Engineer: The surface this binder covers is a stretch of helices and loops, with a glycine-rich loop, several arginines and some exposed hydrophobic side chains. It belongs to thymidylate kinase from Rothia kristinae.

The target sequence is: MPGIFLVFEGGDGGGKSTQARLLAQRLQTAGADVVLTREPGGTAIGERIRELLLDPGHGEVDARAEALLYAAARAAHARQTIRPALARGAVVICDRYLDSSAAYQGAGRGLGEQTIADLSRWATEDLRPDLTLFLQVPDDDARARLVARGAAPDRLEAEPDAFRARTAAAFRALAARGGSRQPVDGRGQVAEVAARIDAVIGEHLPRLGSLLSGGAAPKARS

The starting minibinder, 91 residues long, is: MLPNKKEEKYLEKLLDKIMLTYVKVKRNGGKEKYKKKLDKLIIKFKEITEFYDYMAVMYVARGRASKLVKESPENYEYIKEIYFYLMRLIE

Computed backbone of the complex, before any changes:
């Protein structure tokens, strides 16, 4: 059985890693060999690159240097973790992949989305996800929750800066392409979001859909 | 979601409070009042960032950590410790 490469993307935080872990658990319970991983990271060198990117002692990181470090971590991740897992038939669930760099470095940092896409294609030797899930929560809904917790400013009049605007637009545009890139409504309870994820998976990846619905694979018609 | 400018300023102030409180805990023998304050601030950080994009939070947090390190290089290891912990907490 060939491996399946799934990616979680999007500018909305807090929900992707939770849903990726829950999906991994559901697939493991159904008997799949699951590799849950993330970028930057997922290899020894990738985790050190992640530390370089995070380290506050380096001051401001040049945008091109940042993009190259993400691509270097991605190259190692694809070769050393993702491709071997896929070759043995595993389901790889990756929290962020090349669309994150296109959005953050390509659009947000102003390096050019196509330039970063080309860099990622080269770095991964064109390793493409079978499905990328973009979890989306409308800003109004997310802010309403923050206001209810007392965690947001009382007034919401501030304009987003150019980095944020470009990054958000890029994620929306990537999700809107369709095909292997699918938006998922992230509103509501964790279980409701999980059900929407499973529905999208079932539509696009029937083998996984069968596993998630309790292993009742469609019988061949004879 | 991406924070707007006011949300970012609030996050910046919260991050500064967390990092400076952590330094106090580490330098003052872990007095209970500072530990309790730190715990409350970390809970608030987790709540406020639940809906924010990880990368957006990371850029803000790295900026604040870098500024505090530049202002007080003797605190580098403590600031790095708590900052890395916060990033792993929300990843």
């Amino acid at each position: 059985m060939p491996g399946i490469f799934l990616v979680f993307e999007g500018g909305d935080g807090g929900g992707k890693s939770t849903q990726a872990r829950l999906l991994a658990q559901r697939l493991q319970t159904a008997g799949a060999d699951v590799v849950l991983t993330r970028e930057p990271g997922g290899t020894a060198i990738g985790e050190r690159i992640r530390e370089l990117l995070l380290d506050p002692g380096h001051g401001e990181v040049d945008a091109r240097a940042e993009a190259l470090l993400y691509a270097a971590a991605r190259a190692a991740h694809a070769r050393q973790t993702i491709r071997p897992a896929l070759a043995r038939g595993a389901v790889v669930i990756c929290d962020r992949y090349l669309d994150s760099s296109a959005a953050y470095q390509g659009a947000g940092r102003g390096l050019g989305e196509q330039t970063i896409a080309d860099l990622s294609r080269w770095a991964t030797e064109d390793l493409r996800p079978d499905l990328t899930l973009f979890l989306q929560v409308p800003d109004d809904d997310a802010r309403a929750r923050l206001v209810a917790r007392g965690a947001a400013p009382d007034r919401l009049e501030a304009e987003p800066d150019a980095f944020r605007a470009r990054t958000a637009a890029a994620f929306r545009a990537l999700a809107a392409r369709g095909g292997s890139r699918q938006p998922v409504d992230g509103r509501g309870q964790v279980a409701e979001v999980a059900a929407r994820i499973d529905a999208v998976i079932g539509e696009h990846l029937p083998r996984l859909g069968s596993l998630l619905s309790g292993g009742a694979a469609p019988k061949a018609r004879s | 979601m991406l924070p707007n400018k006011k949300e970012e300023k609030y996050l910046e102030k919260l991050l500064d409070k967390i990092m400076l409180t952590y330094v106090k805990v580490k330098r003052n023998g872990g007095k209970e009042k500072y530990k309790k304050k730190l715990d409350k601030l970390i809970i608030k950080f987790k709540e406020i960032t639940e809906f924010y994009d990880y990368m957006a939070v990371m850029y803000v947090a790295r900026g604040r950590a870098s500024k505090l390190v530049k202002e007080s290089p003797e605190n580098y290891e403590y600031i790095k410790e708590i900052y890395f912990y916060l990033m792993r907490l929300i990843e």

How does it sit there?

Analyst: The binder's Glu50 to Asp53 segment lies along the target's glycine-rich loop. Its third and fourth helices meet target Leu54, Asp55 and Pro56, while its N-terminus reaches target Arg143 and Arg164. All structures and changes in binding here are computed, with none measured. Each step mutates the incumbent, the best binder so far, and is compared with it.

Engineer: What does p.Lys6Arg do in the first helix?

Analyst: It is predicted to be harmless, with no gain, so the incumbent stays. Lysine rests against target Ala158, and arginine against nearby Leu156 instead. The charge is conserved, and one contact appears to substitute for the other.

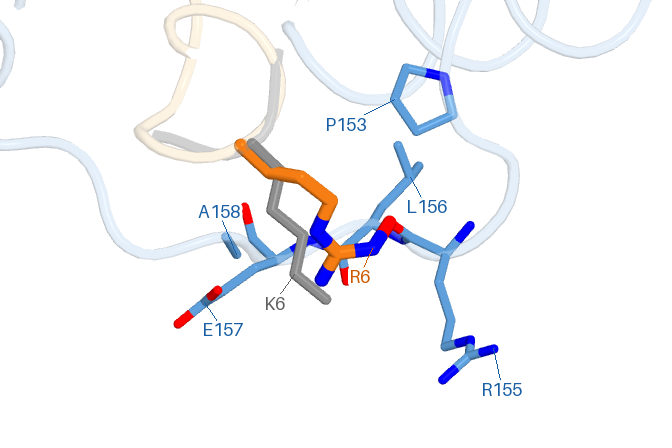
Binder p.Lys6Arg near target Leu156 and Ala158, with the old side chain gray, the new one orange and target residues blue. Dashes in these pictures mark polar contacts in a single prediction; the text goes by what most predictions agree on, which may be fewer bonds.

Engineer: And p.Lys44Leu + p.Ile48Gln in the second helix?

Analyst: The modelled interaction is about as strong as before, and neither is kept. Leucine gives up the lysine's faint contact with target Gly150 and Ala151, while glutamine lies against Ala151 as isoleucine does. Position 48 seems to tolerate a polar side chain.

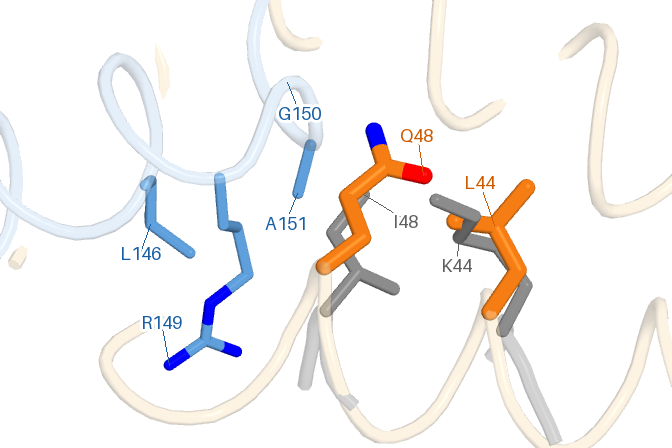
Binder p.Lys44Leu + p.Ile48Gln beside target Gly150 and Ala151.

Engineer: How does p.Asn4Gly fare in the opening loop?

Analyst: The calculation has no real preference, so asparagine remains. Glycine loses the contact with target Ala158 and only grazes the surface, while binder Lys6 picks up target Glu157. The asparagine side chain looks dispensable.

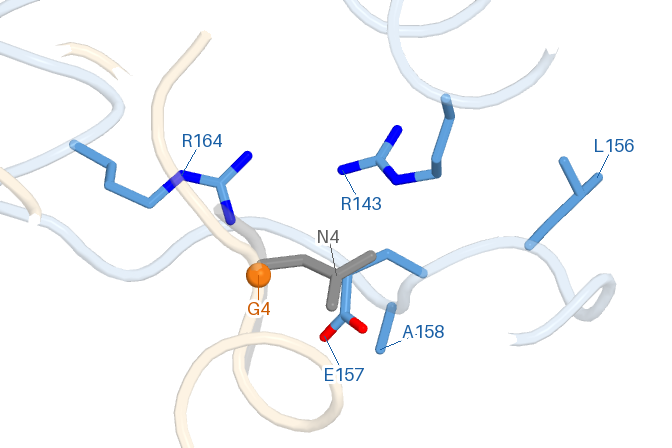
Binder p.Asn4Gly near target Glu157 and Ala158.

Engineer: What about the loop mutations p.Pro3Lys + p.Tyr52Phe?

Analyst: Predicted binding is essentially unchanged, and the pair is set aside. Where proline hardly reaches the target, lysine forms a salt bridge to its Asp139. Phenylalanine still meets target Leu146, but the backbone hydrogen bond to target Gly13 goes, as do some N-terminal contacts. Gains and losses may cancel.

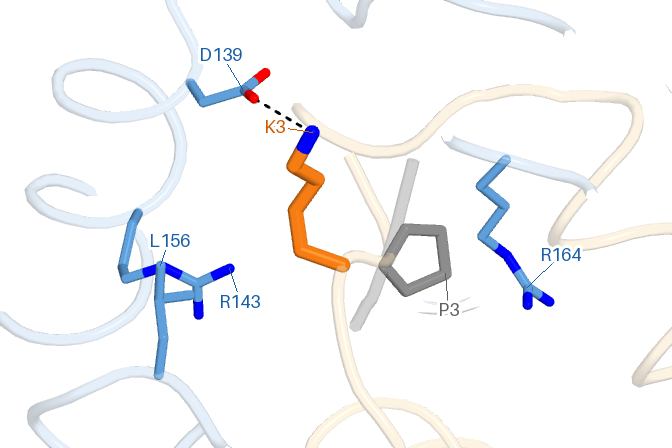
Binder p.Pro3Lys with target Asp139, Arg143 and Arg164.

Engineer: What happens with p.Lys80Asn in the fourth helix?

Analyst: That design is predicted to bind far more weakly and is dropped. Lysine makes a salt bridge with target Asp55 and leans on target Pro56; the shorter, neutral asparagine scarcely reaches either. Binder Tyr76 also loses its hydrogen bond to that aspartate. A long, positive side chain probably helps secure this loop.

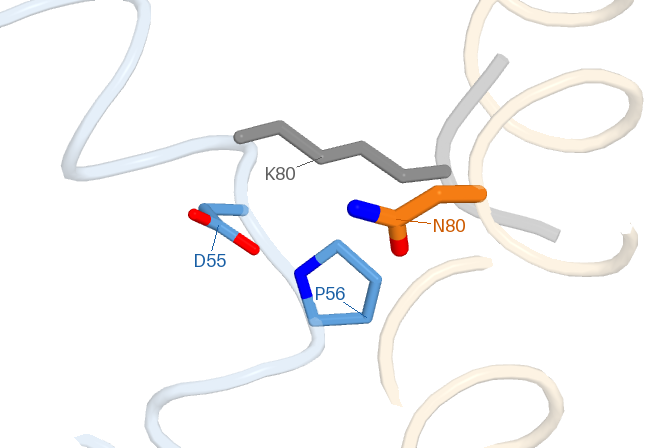
Binder p.Lys80Asn facing target Asp55 and Pro56.

Engineer: And p.Met58Ala + p.Phe84Tyr, in the third and fourth helices?

Analyst: The pair is disfavored by the calculation, so the incumbent holds. Both original side chains cover target Leu54. Alanine nearly loses it, and tyrosine leaves it while hydrogen bonding to the backbone of target Asp55. Binder Arg62 also loses its salt bridge to target Glu66. Uncovering the leucine may matter, but neither mutation can be blamed alone.

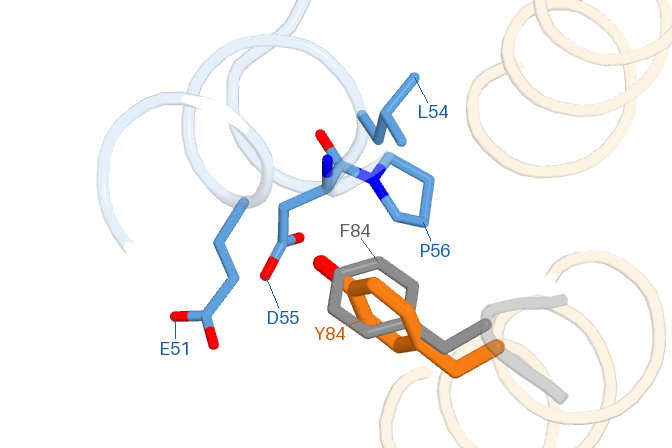
Binder p.Phe84Tyr near target Leu54 and Asp55.

Engineer: What comes of p.Arg62Ala + p.Glu91Ser?

Analyst: The modelled interaction gets much weaker, and both are discarded. In the incumbent, third-helix Arg62 pairs with target Glu66 and hydrogen bonds to the backbone of target Leu53, while terminal Glu91 pairs with target Arg38 and Arg50. Small neutral residues cannot supply those salt bridges, a plausible cause. However, the mutant cannot be placed reliably on the target, so its contacts are unknown.

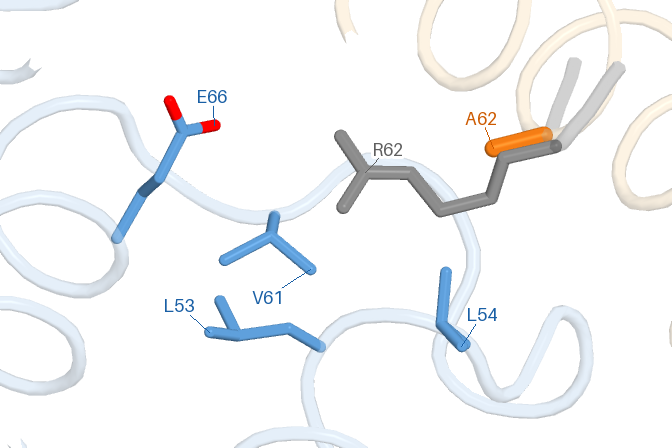
Binder p.Arg62Ala with target Leu53, Val61 and Glu66.

Engineer: How about p.Glu47Lys + p.Met58Phe?

Analyst: Together they are predicted to be harmless, but earn no place in the incumbent. Binder position 47, in the second helix, only skims the target with either charge. Phenylalanine keeps methionine's contact with target Leu54 and adds Leu53, suggesting room for another large hydrophobic residue.

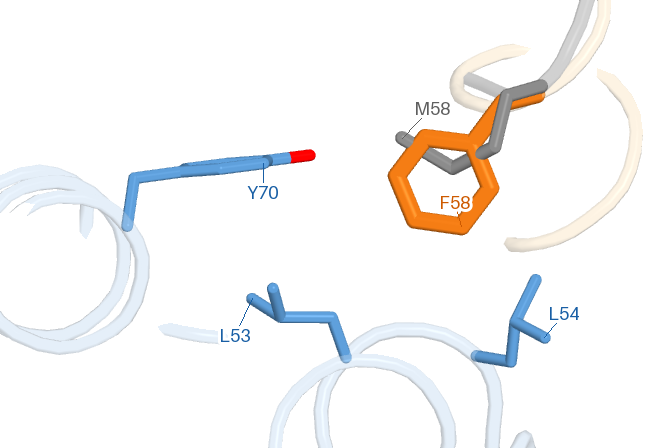
Binder p.Met58Phe beside target Leu53, Leu54 and Tyr70.

Engineer: What does p.Arg88Asp do in the fourth helix?

Analyst: Modelled binding stays level, and arginine is retained. Neither residue makes a lasting contact with the target, which probably explains why even a charge reversal matters so little.

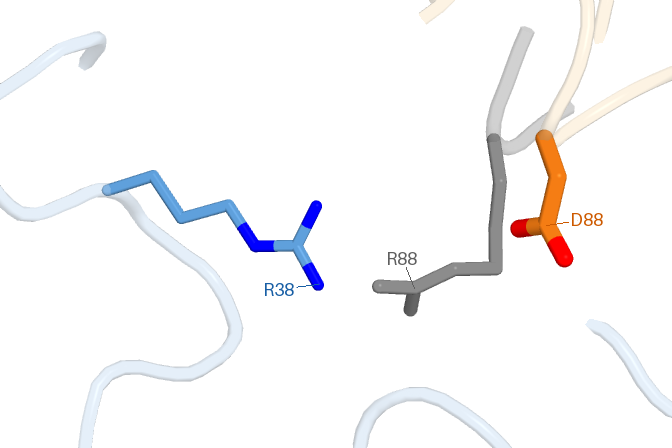
Binder p.Arg88Asp shown with target Arg38.

Engineer: And p.Phe84Ile, in the same helix?

Analyst: This design is predicted to bind more tightly and becomes the incumbent. Isoleucine keeps the ring's contact with target Leu54 but not with Asp55. Elsewhere, binder Asp53 gains a salt bridge to target Lys16, and binder Leu2 and Tyr59 reach target Tyr104 and Arg109, respectively. A smaller hydrophobic side chain may let the wider interface settle.

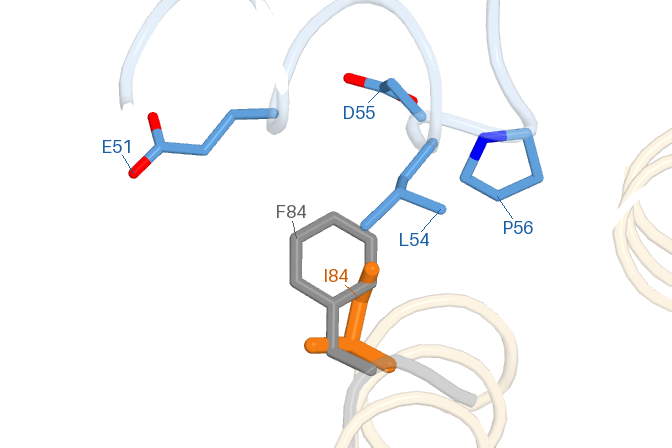
Binder p.Phe84Ile near target Glu51, Leu54 and Asp55.

Engineer: What follows from p.Glu7Ile + p.Tyr59Glu?

Analyst: They are predicted to be very harmful and are rejected. In the first helix, isoleucine trades a salt bridge with target Arg143 for contact with target Arg155 and Leu156. In the third, tyrosine hydrogen bonds to target Glu66 and Gln105 and nestles against target Tyr104 and Phe163; glutamate offers only a salt bridge to target Arg109. That seems poor compensation, though each mutation's share is unresolved.

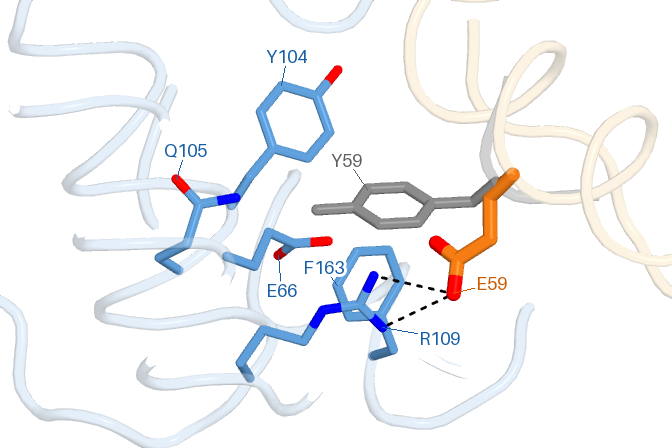
Binder p.Tyr59Glu among target Glu66, Tyr104, Arg109 and Phe163.

Engineer: And p.Glu7Gln + p.Val69Ile?

Analyst: The modelled interaction gets weaker, so neither carries forward. Neutral glutamine loses the salt bridge to target Arg143, and binder Asp53 loses its bridge to target Lys16. In the third helix, isoleucine touches target Pro56 just as valine does. The lost charge is the likelier cause, although this step doesn't isolate it.

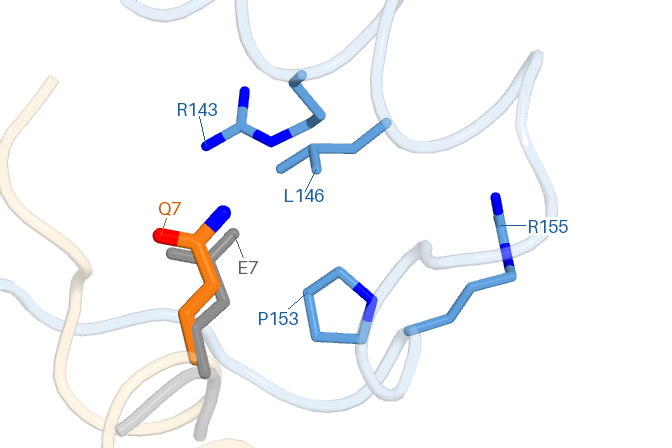
Binder p.Glu7Gln near target Arg143 and Leu146.

Engineer: How does p.Arg27Lys + p.Tyr83Ile turn out?

Analyst: The pair is favored by the calculation, and both join the incumbent. Binder position 27, in the first helix, has no stable target contact either way. In the fourth, tyrosine touches target Leu54 and Pro56 and hydrogen bonds to that leucine's backbone, whereas isoleucine merely brushes the leucine. Meanwhile, binder Tyr54 gains packing against target Arg50, and binder Tyr76 against target Asp55 and Pro56. Those gains may outweigh the loss, but the credit belongs to the pair.

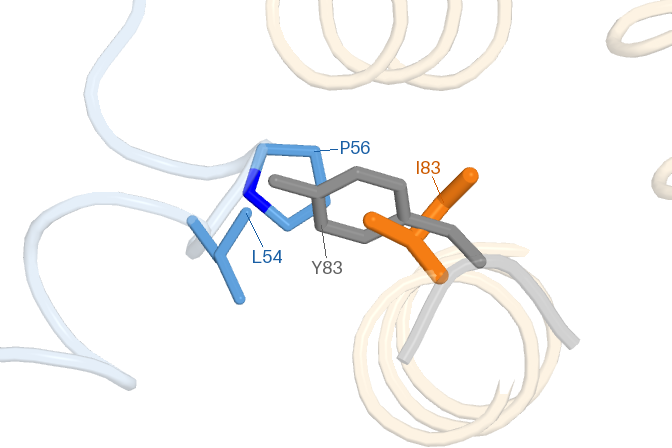
Binder p.Tyr83Ile beside target Leu54 and Pro56.

Engineer: What about p.Tyr10Trp in the first helix?

Analyst: It is predicted to bind about as tightly, so tyrosine stays. The larger ring extends the contact from target Pro153 to Ala151 and Ala152 as well. Covering more of this loop brings no evident computed benefit.

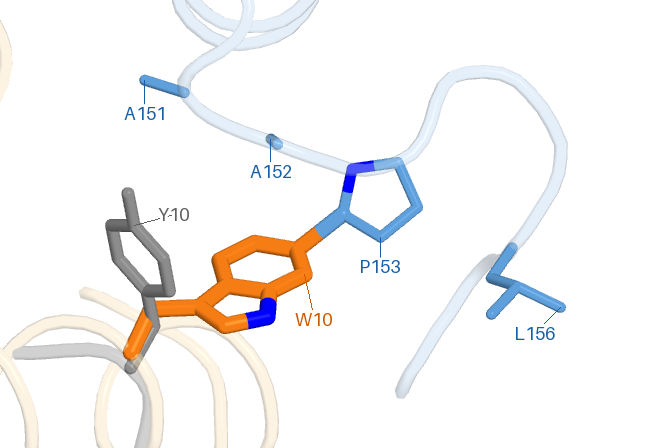
Binder p.Tyr10Trp alongside target Ala151, Ala152 and Pro153.

Engineer: What does p.Lys80Glu do?

Analyst: It is strongly disfavored by the calculation, and lysine remains. Glutamate still touches target Pro56, but replaces the salt bridge to target Asp55 with neighboring negative charges. Together with the asparagine result, this points to positive charge as the important feature.

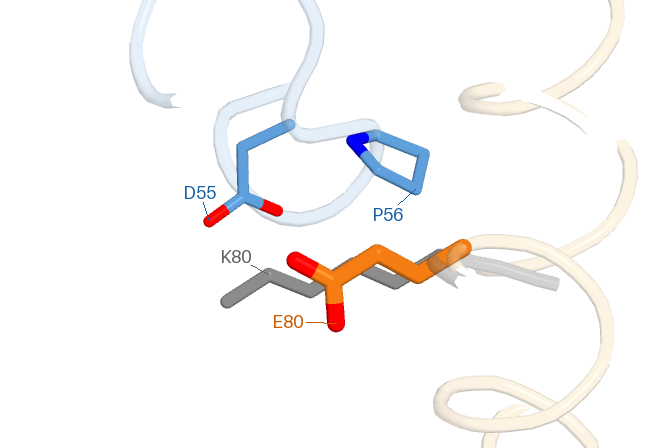
Binder p.Lys80Glu facing target Asp55 and Pro56.

Engineer: And p.Pro3Lys by itself?

Analyst: The design is predicted to bind more weakly and is not kept. Lysine again pairs with target Asp139, but the backbone hydrogen bond that proline now makes to target Arg164 disappears. The binder shifts, and its Met1 and Leu2 lose contacts. The new bridge apparently comes at a cost to the N-terminus. The earlier neutral step includes p.Tyr52Phe and uses another incumbent, so either could explain the difference.

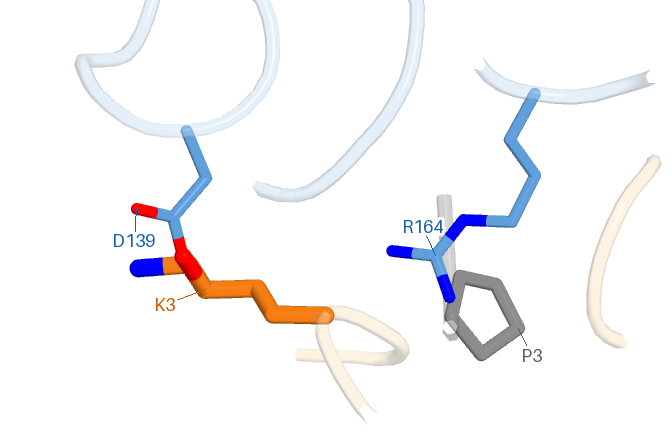
Binder p.Pro3Lys with target Asp139 and Arg164.

Engineer: How does p.Tyr54Trp fare in the third helix?

Analyst: It is predicted to be helpful and enters the incumbent. Tryptophan lies against target Arg50 as tyrosine does, but without the hydrogen bond. A broad aromatic ring can suit arginine's flat, charged end. That is conjecture here, since the contacts show only losses, including binder Pro3's bond to target Arg164.

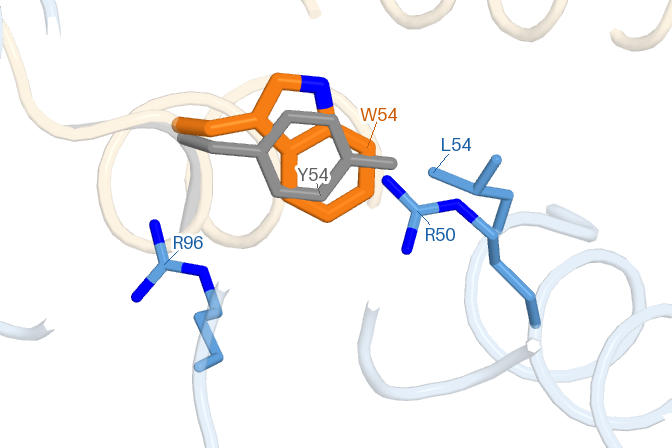
Binder p.Tyr54Trp near target Arg50, Leu54 and Arg96.

Engineer: What happens with p.Arg62Phe?

Analyst: The modelled interaction gets weaker, so arginine stays. Phenylalanine spreads over target Leu54, Asp55, Pro56 and Val61, but loses the salt bridge to target Glu66 and the hydrogen bond to target Leu53. Binder Ser66 also loses its bond to the backbone of target Pro56. Added packing seems unable to replace these polar links.

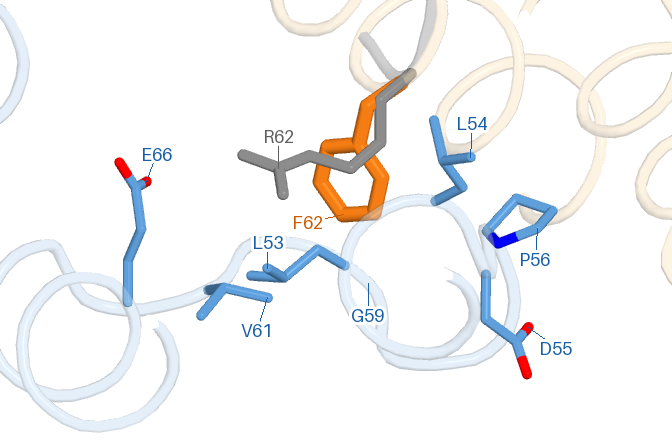
Binder p.Arg62Phe among target Leu53, Pro56, Val61 and Glu66.

Engineer: Which design is best overall?

Analyst: The one carrying p.Arg27Lys + p.Tyr54Trp + p.Tyr83Ile + p.Phe84Ile. It is predicted to bind far more tightly than the start, and its interface is modelled with confidence.

Its sequence is: MLPNKKEEKYLEKLLDKIMLTYVKVKKNGGKEKYKKKLDKLIIKFKEITEFYDWMAVMYVARGRASKLVKESPENYEYIKEIIIYLMRLIE

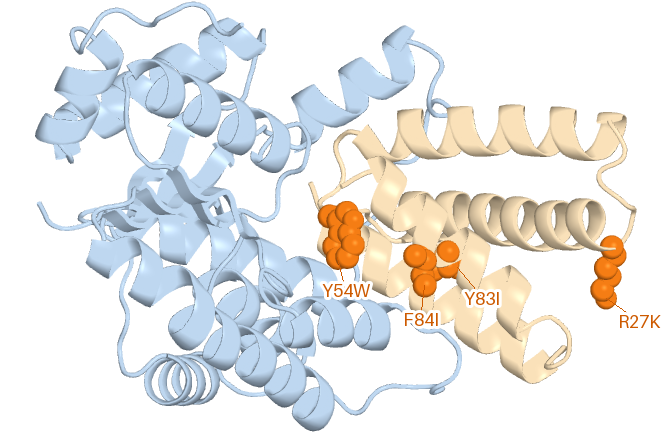
The whole final complex, with the target pale blue, the binder pale orange and side chains that differ from the start as orange spheres.

Engineer: So what does this target want from a binder?

Analyst: The predictions favor matched charges around a hydrophobic patch. The clearest cases are binder Lys80 opposite target Asp55 and binder Arg62 opposite target Glu66. Paired mutations also suggest keeping binder Glu7 for target Arg143, and binder Tyr59 for its combination of ring and hydroxyl. Binder Glu50, Asp53 and Glu91 meet positive target residues too, though no step isolates their contributions.

Around target Leu54, the calculation prefers isoleucine to phenylalanine at binder position 84 and accepts methionine or phenylalanine at 58. It also favors binder Ile83, at least alongside Lys27, and binder Trp54 against target Arg50. The substitutions at binder positions 4, 6, 10, 44, 47, 48 and 88 make little predicted difference.

The predictions argue against removing or reversing the key charges, stripping hydrophobic cover from target Leu54, and adding a salt bridge or a bigger ring at the expense of the surrounding network of contacts.